The target is a dinitrogenase iron-molybdenum cofactor biosynthesis domain-containing protein from Bacteroidales. Its site is mostly helical, a patch of aliphatic side chains bordered by polar and charged ones. The binder is a 116-residue nanobody. All structures and binding changes here come from computation, not from experiment.

Target sequence: MIIAISIDKEDNLDQPVSENFGRSQWFCLYNTDTKIVRFIENIAGAAKQNAGIKTINFLLELNVDIVVSGRFGTIATVLLREKNIQIIIPQKTKILSEIINQLKNQKL

Starting nanobody: EVQLVESGGGLVQPGRSLTLSCAASGFTLSSYVSGWYRQAPGKQRELVAAIYKEFTDYADSVKGRFTISRDNAKNSIYLQMNSLRPEDTALYYCAAVHPLTSEEYWGQGTQVTVSS

Here is the predicted structure of the unmutated complex.
Amino acid sequence: MIIAISIDKEDNLDQPVSENFGRSQWFCLYNTDTKIVRFIENIAGAAKQNAGIKTINFLLELNVDIVVSGRFGTIATVLLREKNIQIIIPQKTKILSEIINQLKNQKL
Amino acid sequence: EVQLVESGGGLVQPGRSLTLSCAASGFTLSSYVSGWYRQAPGKQRELVAAIYKEFTDYADSVKGRFTISRDNAKNSIYLQMNSLRPEDTALYYCAAVHPLTSEEYWGQGTQVTVSS
């Protein structure tokens, strides 16, 4: 599975998960099969209009199965569900490194 | 010509119900992510409900009170608003956005006023 975690900085593992799924500047991609973590810029996040839809289409091209963000809009929510992409909103752990560690241990 | 036309707004007492309708022409509404927005005076427009295929979602402020639905034969969406409160007073807009191209259409709005 490929898990996309919305973040706003390229390589800061101590940063919090972004509170704006569609406008996050970066995603941290975690591949559960290879255990590889990589960072990718969200080119859709700077769109003037409909960033959430454009971000979803960007993530679909990357074969993302799960998205993690602090907040999702209702349009993004219904479209992600229609695409069979699981939505996770962290409640307790919001720091990127801690979320990655929980995903590696299958605690999310 | 592409149009979204809202209807069903009005003045109602708190605790009562209204159904808003939005009829689309010139395009197939079910191919778009559709929804209802509202804007109260002096506030930003907020999305209150969205529907795409069998999937729906709601703003927290209206969950349990409002229900969005779609009738494909009538090319229309509806918003059933129950247990209306004065803070639901707003201009309600129907909107549709294409999930691939982001092409969007907007209605002109229908006024809902909840007051004693």
């Amino acid at each position: 599975m490929i898990i996309a975690i919305s973040i706003d900085k390229e390589d800061n593992l101590d940063q919090p998960v972004s509170e704006n799924f569609g406008r996050s500047q970066w995603f941290c991609l975690y591949n559960t099969d290879t255990k590889i973590v990589r960072f990718i810029e969200n080119i859709a996040g700077a769109a003037k209009q409909n960033a959430g839809i454009k971000t979803i289409n960007f993530l679909l091209e990357l074969n993302v199965d799960i998205v993690v963000s602090g907040r999702f809009g209702t349009i993004a929510t219904v479209l992600l569900r229609e695409k069979n992409i699981q939505i996770i909103i962290p409640q307790k752990t919001k720091i990127l490194s801690e979320i990655i560690n929980q995903l590696k241990n299958q605690k999310l | 010509e592409v149009q979204l036309v809202e209807s069903g707004g009005g003045l109602v007492q708190p605790g009562r119900s209204l159904t808003l309708s939005c009829a689309a022409s010139g395009f197939t509404l079910s191919s778009y992510v559709s929804g209802w927005y509202r804007q109260a005076p002096g506030k930003q427009r907020e999305l209150v409900a969205a529907i795409y295929k069998e999937f729906t979602d709601y703003a927290d402020s209206v969950k349990g009170r409002f229900t969005i639905s779609r009738d494909n034969a009538k090319n229309s969406i509806y918003l059933q608003m129950n247990s209306l409160r004065p803070e639901d007073t707003a201009l309600y807009y129907c909107a549709a956005v294409h999930p691939l191209t982001s092409e969007e259409y907007w209605g002109q709005g229908t006024q809902v006023t909840v007051s004693s």

Numbering runs sequentially along each chain, without an antibody scheme. At the start, binder residues V33, L47, A50, Y52 and V97 cover the target's hydrophobic I53, I75, V78 and L79. On one side, K53 in the binder's CDR2 loop forms a salt bridge with target E82. On the other, the CDR3 backbone hydrogen-bonds to target N50 and N57. Each design makes swaps in the parent, the best design so far, and is compared with it. Swaps always name binder residues.

## Design 1: CDR1 and CDR2

Per the model, V33F+Y52D+K53R+D57L probably lowers affinity sharply. No reliable pose emerges, so we reason from the parent, where binder Y52 lies against target V78, L79 and E82. Aspartate would remove that aromatic cover and bring a negative charge near the glutamate, though any of the four swaps could be responsible.

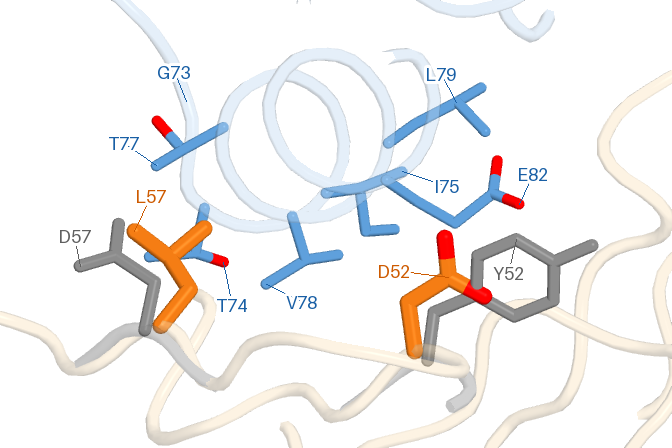
D57L and Y52D laid onto the parent's pose near target T74, V78 and E82, with old side chains gray, new ones orange and target residues blue. The close-ups each come from a single predicted structure, whose polar contacts are dashed; only those that persist from model to model count as bonds in the text.

## Design 2: CDR2 and CDR3

My read on the prediction for K53R+D57V+P99F+L100P: probably a large loss in affinity. The model cannot place this binder with confidence. In the parent, the backbones of P99 and L100 both hydrogen-bond to target N57. Proline restricts the backbone, so moving it one position along may distort that arrangement.

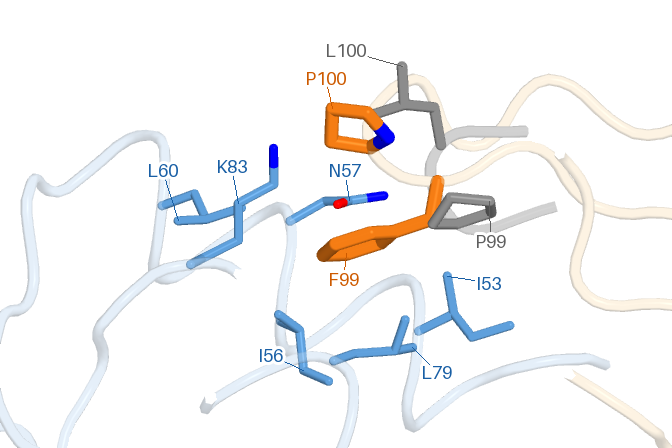
P99F and L100P beside target I53, N57 and L79.

## Design 3: Four polar side chains

The K53H+D57T+A59T+L100Q variant is predicted to be a much weaker binder than the parent. Its pose is uncertain too. Histidine is shorter than lysine and mostly neutral, so one plausible cost is the salt bridge to target E82.

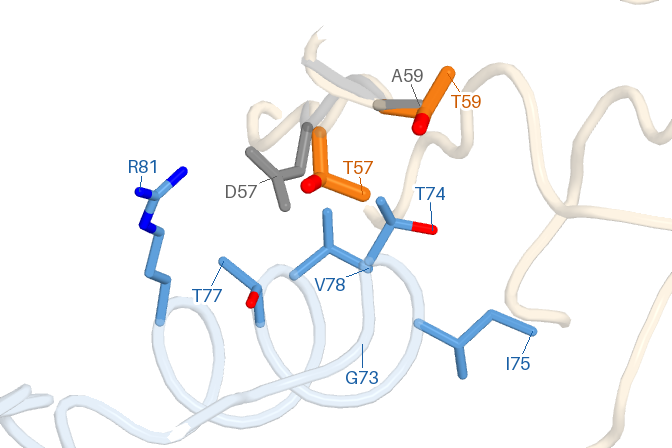
D57T and A59T laid onto the parent's pose near target T74 and T77.

## Design 4: Positions 50 and 100

With A50V+L100I, the binder is expected to bind the target more readily. In CDR2, valine meets the same target T74, I75 and V78 as alanine, and its two extra methyl groups may fill the space better. Binder I100 only grazes target N57, giving up a backbone hydrogen bond, while binder E104 gains a bond to target N50. Some packing is lost elsewhere, and neither swap is tested alone. This design becomes the parent.

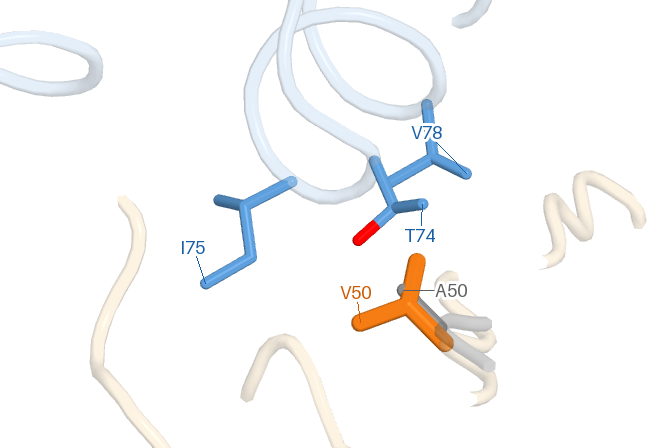
A50V against target T74, I75 and V78.

## Design 5: Isoleucine at 102

Per the model, S102I probably leaves affinity about where it is. This CDR3 position trades a backbone hydrogen bond to target N50 for broader packing across target N50, I53 and K54, while binder Y52 loses touch with target V78. The gains and losses may cancel, and the parent stays.

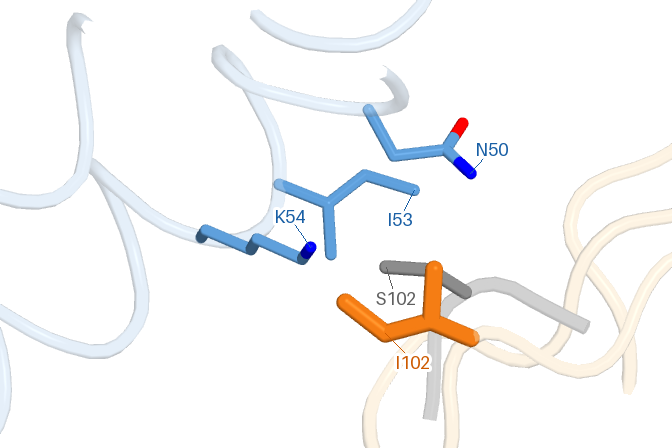
S102I beside target N50, I53 and K54.

## Design 6: Positions 50 and 102

The computed verdict on V50L+S102N is probably a large loss in affinity. The pose shifts: binder L50 merely brushes target I75, and binder N102 bonds to target N57 instead of N50. Binder L47, K53 and F55 each lose packing, while framework Y37 reaches target Q49 and N50. Leucine may be too large for the space valine occupies, although the second swap could contribute.

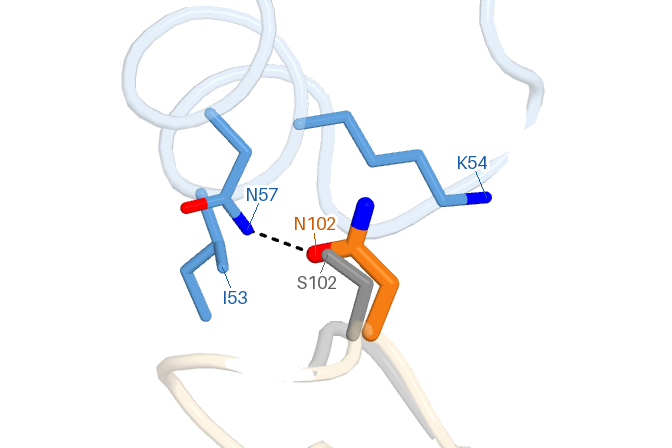
S102N near target I53, K54 and N57, with the parent laid onto the new pose.

## Design 7: Both sides of the site

The F55R+T56L+P99M+S102N variant is modelled as a far weaker binder than the parent, and it has no dependable pose. The parent's F55 rests on target V78, R81 and E82, so arginine there might be repelled by R81. Removing the proline could also loosen CDR3.

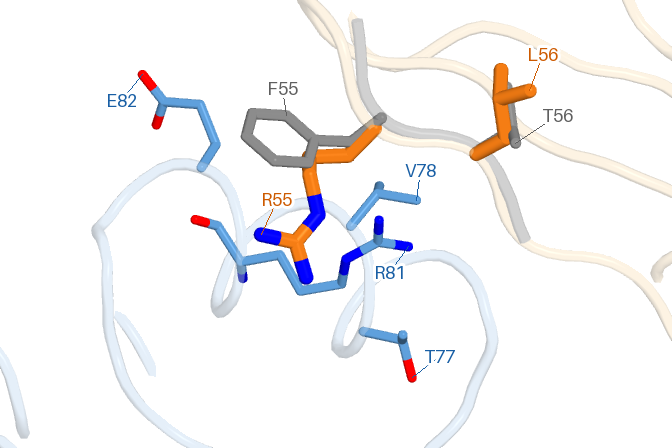
F55R and T56L laid onto the parent's pose near target V78, R81 and E82.

## Design 8: Smaller side chains

After V50A+S102G, the binder is predicted to bind less readily. Alanine still touches target T74, I75 and V78, and glycine keeps the backbone bond to target N50, but binder P99 loses its bond to target N57. Thinner packing and a more flexible CDR3 are both reasonable explanations.

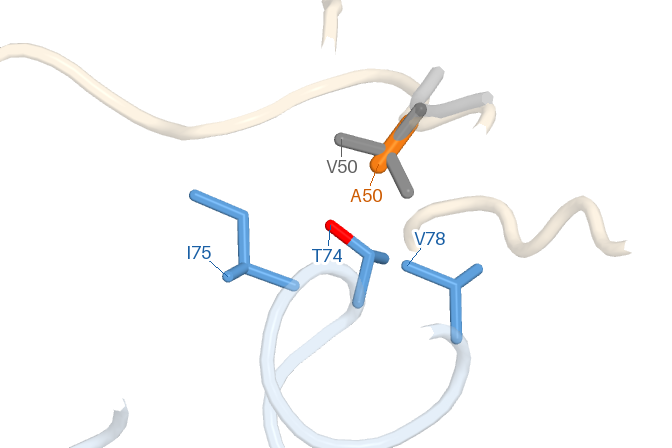
V50A against target T74, I75 and V78.

## Design 9: Positions 56 and 98

According to the model, T56A+H98R probably lowers affinity a great deal. Both original residues make only glancing contact, T56 with target V78 and R81, and H98 with target I53. Yet the arginine finds no steady partner, the pose moves, and binder V33, L47 and V50 each lose a packing contact. Residues that hardly meet the target may still shape the loops that do.

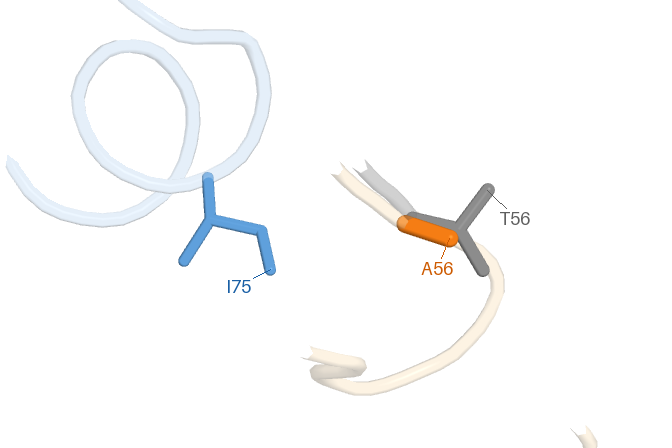
T56A near target I75, with the parent laid onto the new pose.

## Design 10: Threonine at 102

My read on the prediction for S102T: probably a gain in affinity. Threonine gives up the backbone bond to target N50 and packs against target N50, I53 and K54. Isoleucine makes the same contacts without a gain, so contacts alone do not explain the result. Perhaps adding a methyl group while keeping a hydroxyl suits this partly polar edge. S102T is carried forward.

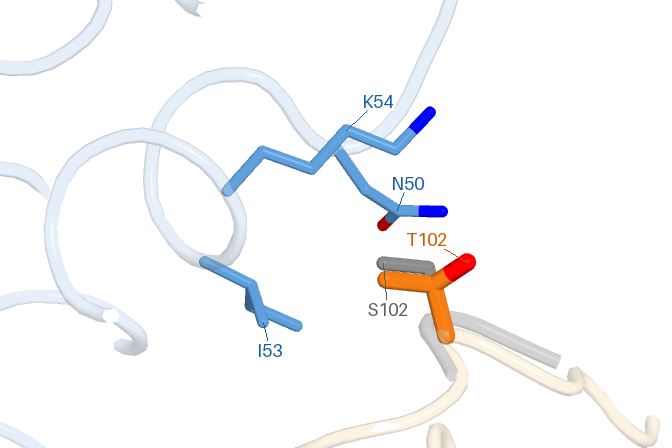
S102T beside target N50, I53 and K54.

## Design 11: Positions 33 and 102

The V33Y+T102E variant is computed to be a much weaker binder than the parent. No trustworthy pose is available. In the parent, V33 of CDR1 sits against target I75 and L79, where a tyrosine ring may not fit. Glutamate also replaces the newly favored threonine, putting a charge near hydrophobic target I53.

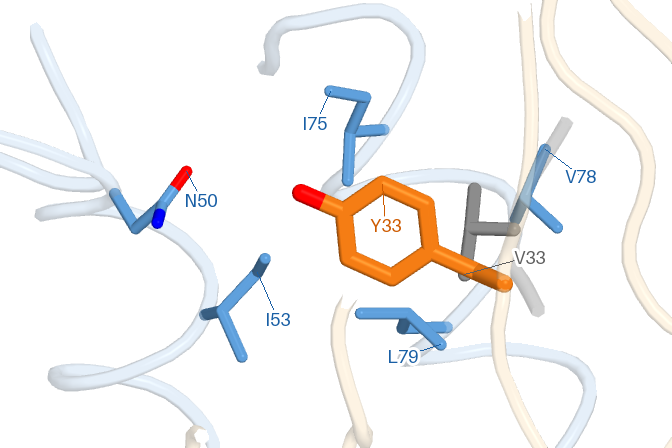
V33Y among target I53, I75 and L79.

## Design 12: Serine at 100

With I100S, the binder is expected to bind less readily. Isoleucine makes light contact with target N57, whereas serine hydrogen-bonds to target K83. The contacts do not account for the loss, but remember that a new hydrogen bond need not help, since both partners must give up bonds to water.

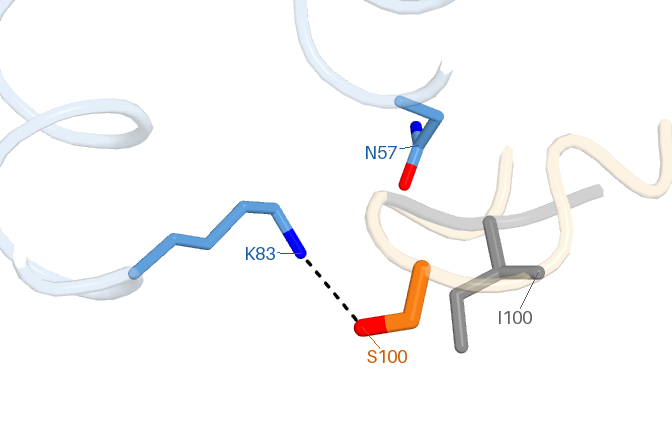
I100S with target N57 and K83.

## Design 13: Position 50 and CDR3

Per the model, V50A+P99F+I100S+T102S probably cuts affinity steeply. Phenylalanine spreads over target I56, N57, L60, L79 and K83 and keeps the backbone bond to N57, while binder S102 only skims the residues threonine packs against. The set undoes two inherited swaps and includes I100S, unfavorable alone, so the ring's own effect is unknown. Wider contact at one position does not guarantee a better design.

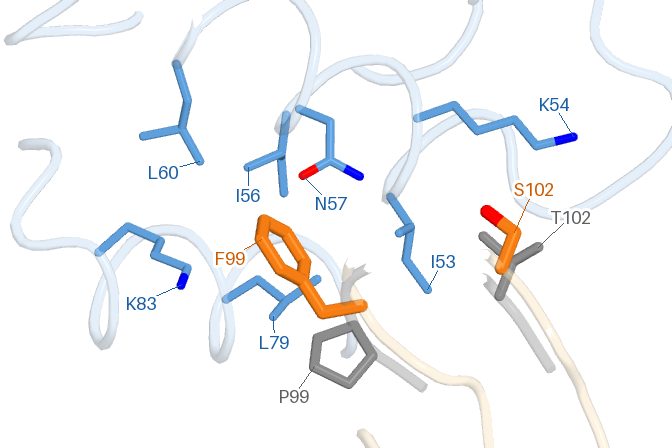
P99F and T102S near target I53, K54, N57 and L79.

## Design 14: Lysine at 55, isoleucine at 97

The computed verdict on F55K+V97I is probably a loss in affinity. Lysine retains contact with target V78, R81 and E82, and isoleucine in CDR3 with target I53. However, binder K53 loses its salt bridge to target E82. A second lysine so close by may disturb that pairing.

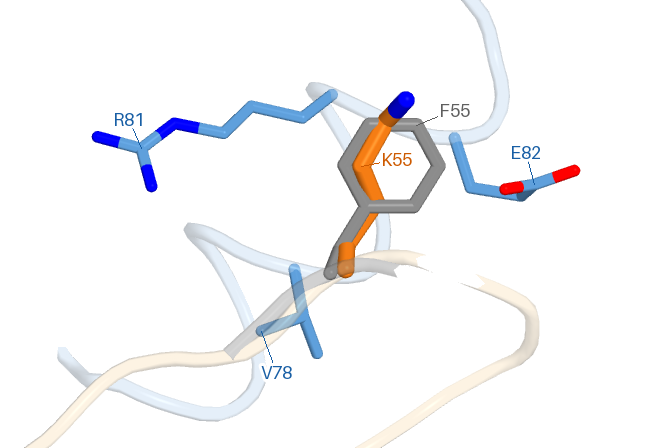
F55K against target V78, R81 and E82.

## Design 15: All three loops

The V33I+D57G+V97I+I100S variant is predicted to be a stronger binder than the parent. Binder I33 keeps target I75 and L79 and now reaches target I53, which binder I97 also touches. Binder S100 makes a backbone bond to target N57. Glycine gives up aspartate's packing on target T74 and T77, binder L47 takes over from V50 at T74, and binder F55 leaves target V78.

Fuller coverage of the hydrophobic patch is a plausible cause, but no single swap can claim the gain. Note that I100S is unfavorable alone, so either its effect depends on context or the others outweigh it. All four swaps enter the parent.

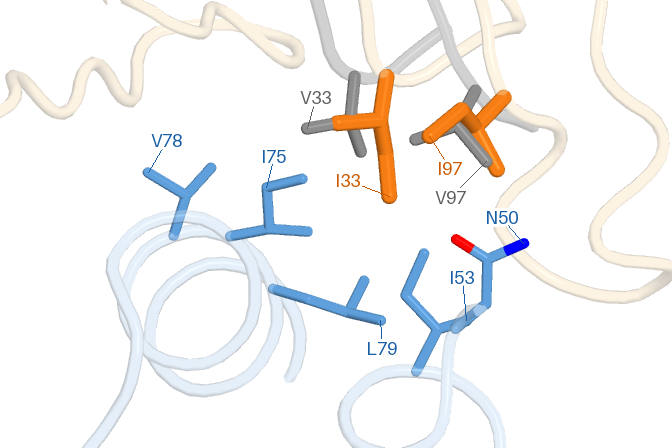
V33I and V97I around target I53, I75 and L79.

## Design 16: The CDR2 aromatics

After Y52S+F55Y, the modelled binder binds less readily. Tyrosine at 55 meets target R81 and E82 as phenylalanine does. Serine at 52 hydrogen-bonds to target E82, as does the backbone of binder E54, but the ring covering target L79 is gone, and binder I33 and V50 lose hydrophobic contacts. The new polar bonds apparently do not repay that packing.

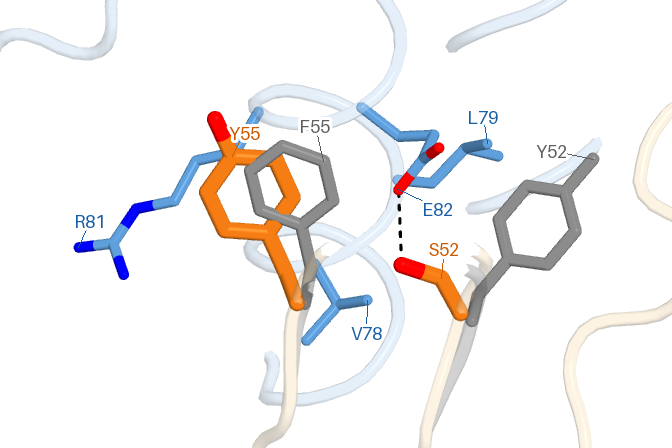
F55Y and Y52S near target L79, R81 and E82.

## Design 17: Leucine at 99

Per the model, P99L probably lowers affinity sharply. Leucine keeps the backbone bond to target N57 and adds contact with target L79, and binder T102 gains a backbone bond to target N50. Neighboring binder S100, however, loses its bond to N57. Since this swap stands alone, the loss belongs to position 99, perhaps because proline holds CDR3 in a shape suited to the site.

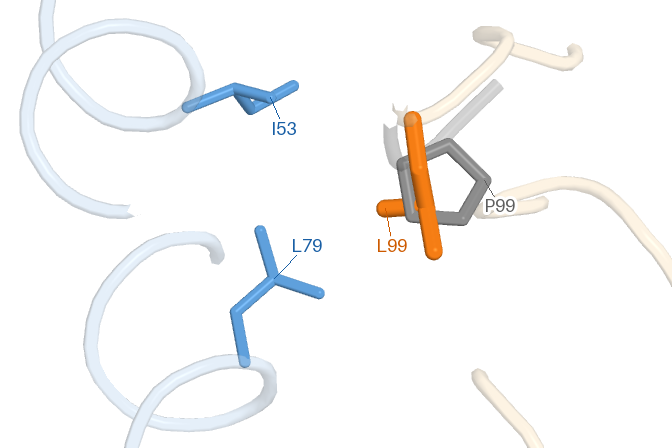
P99L beside target I53 and L79.

## Design 18: Leucine at 55, methionine at 97

My read on the prediction for F55L+I97M: probably a large loss in affinity. Leucine still meets target R81 and E82, methionine touches target N50 as well as I53, and binder V50 loses target V78. These modest changes do not explain so large a drop, though a flat ring and a compact branched side chain may fit better than their replacements.

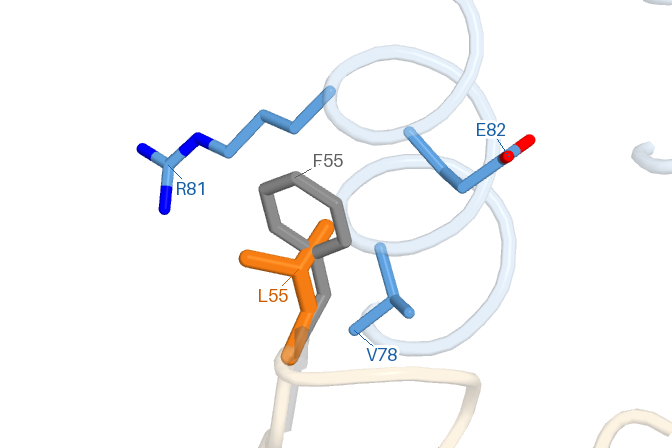
F55L near target V78, R81 and E82.

## What this target wants

The best design overall is design 15, predicted to bind far better than the start. It differs from the starting nanobody by V33I+A50V+D57G+V97I+L100S+S102T.

Final sequence: EVQLVESGGGLVQPGRSLTLSCAASGFTLSSYISGWYRQAPGKQRELVAVIYKEFTGYADSVKGRFTISRDNAKNSIYLQMNSLRPEDTALYYCAAIHPSTTEEYWGQGTQVTVSS

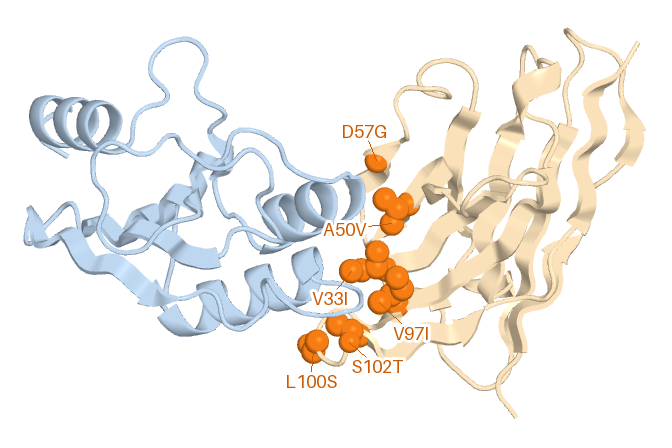
The whole final complex, with the target pale blue, the binder pale orange and side chains that differ from the start as orange spheres.

The predictions favor branched aliphatic side chains over the target's I53, I75, V78 and L79: isoleucine at binder positions 33 and 97 and valine at 50, supported by framework L47. These swaps arrive in combinations, so their individual worth is inferred. Around target R81 and E82, the favored binder keeps aromatic Y52 and F55, with K53 supplying the salt bridge. Across the site, it uses the backbones of P99 and S100 to hold target N57, E104 to bond with target N50, and T102 to pack against target N50, I53 and K54. Proline at 99 and threonine at 102 have the clearest support from single swaps.

The predictions argue against replacing that proline and, less directly, against rings at binder position 33, leucine at 50, arginine at 98, or removing the CDR2 aromatics. They favor close packing and a preserved loop backbone over extra contacts gained at the expense of either.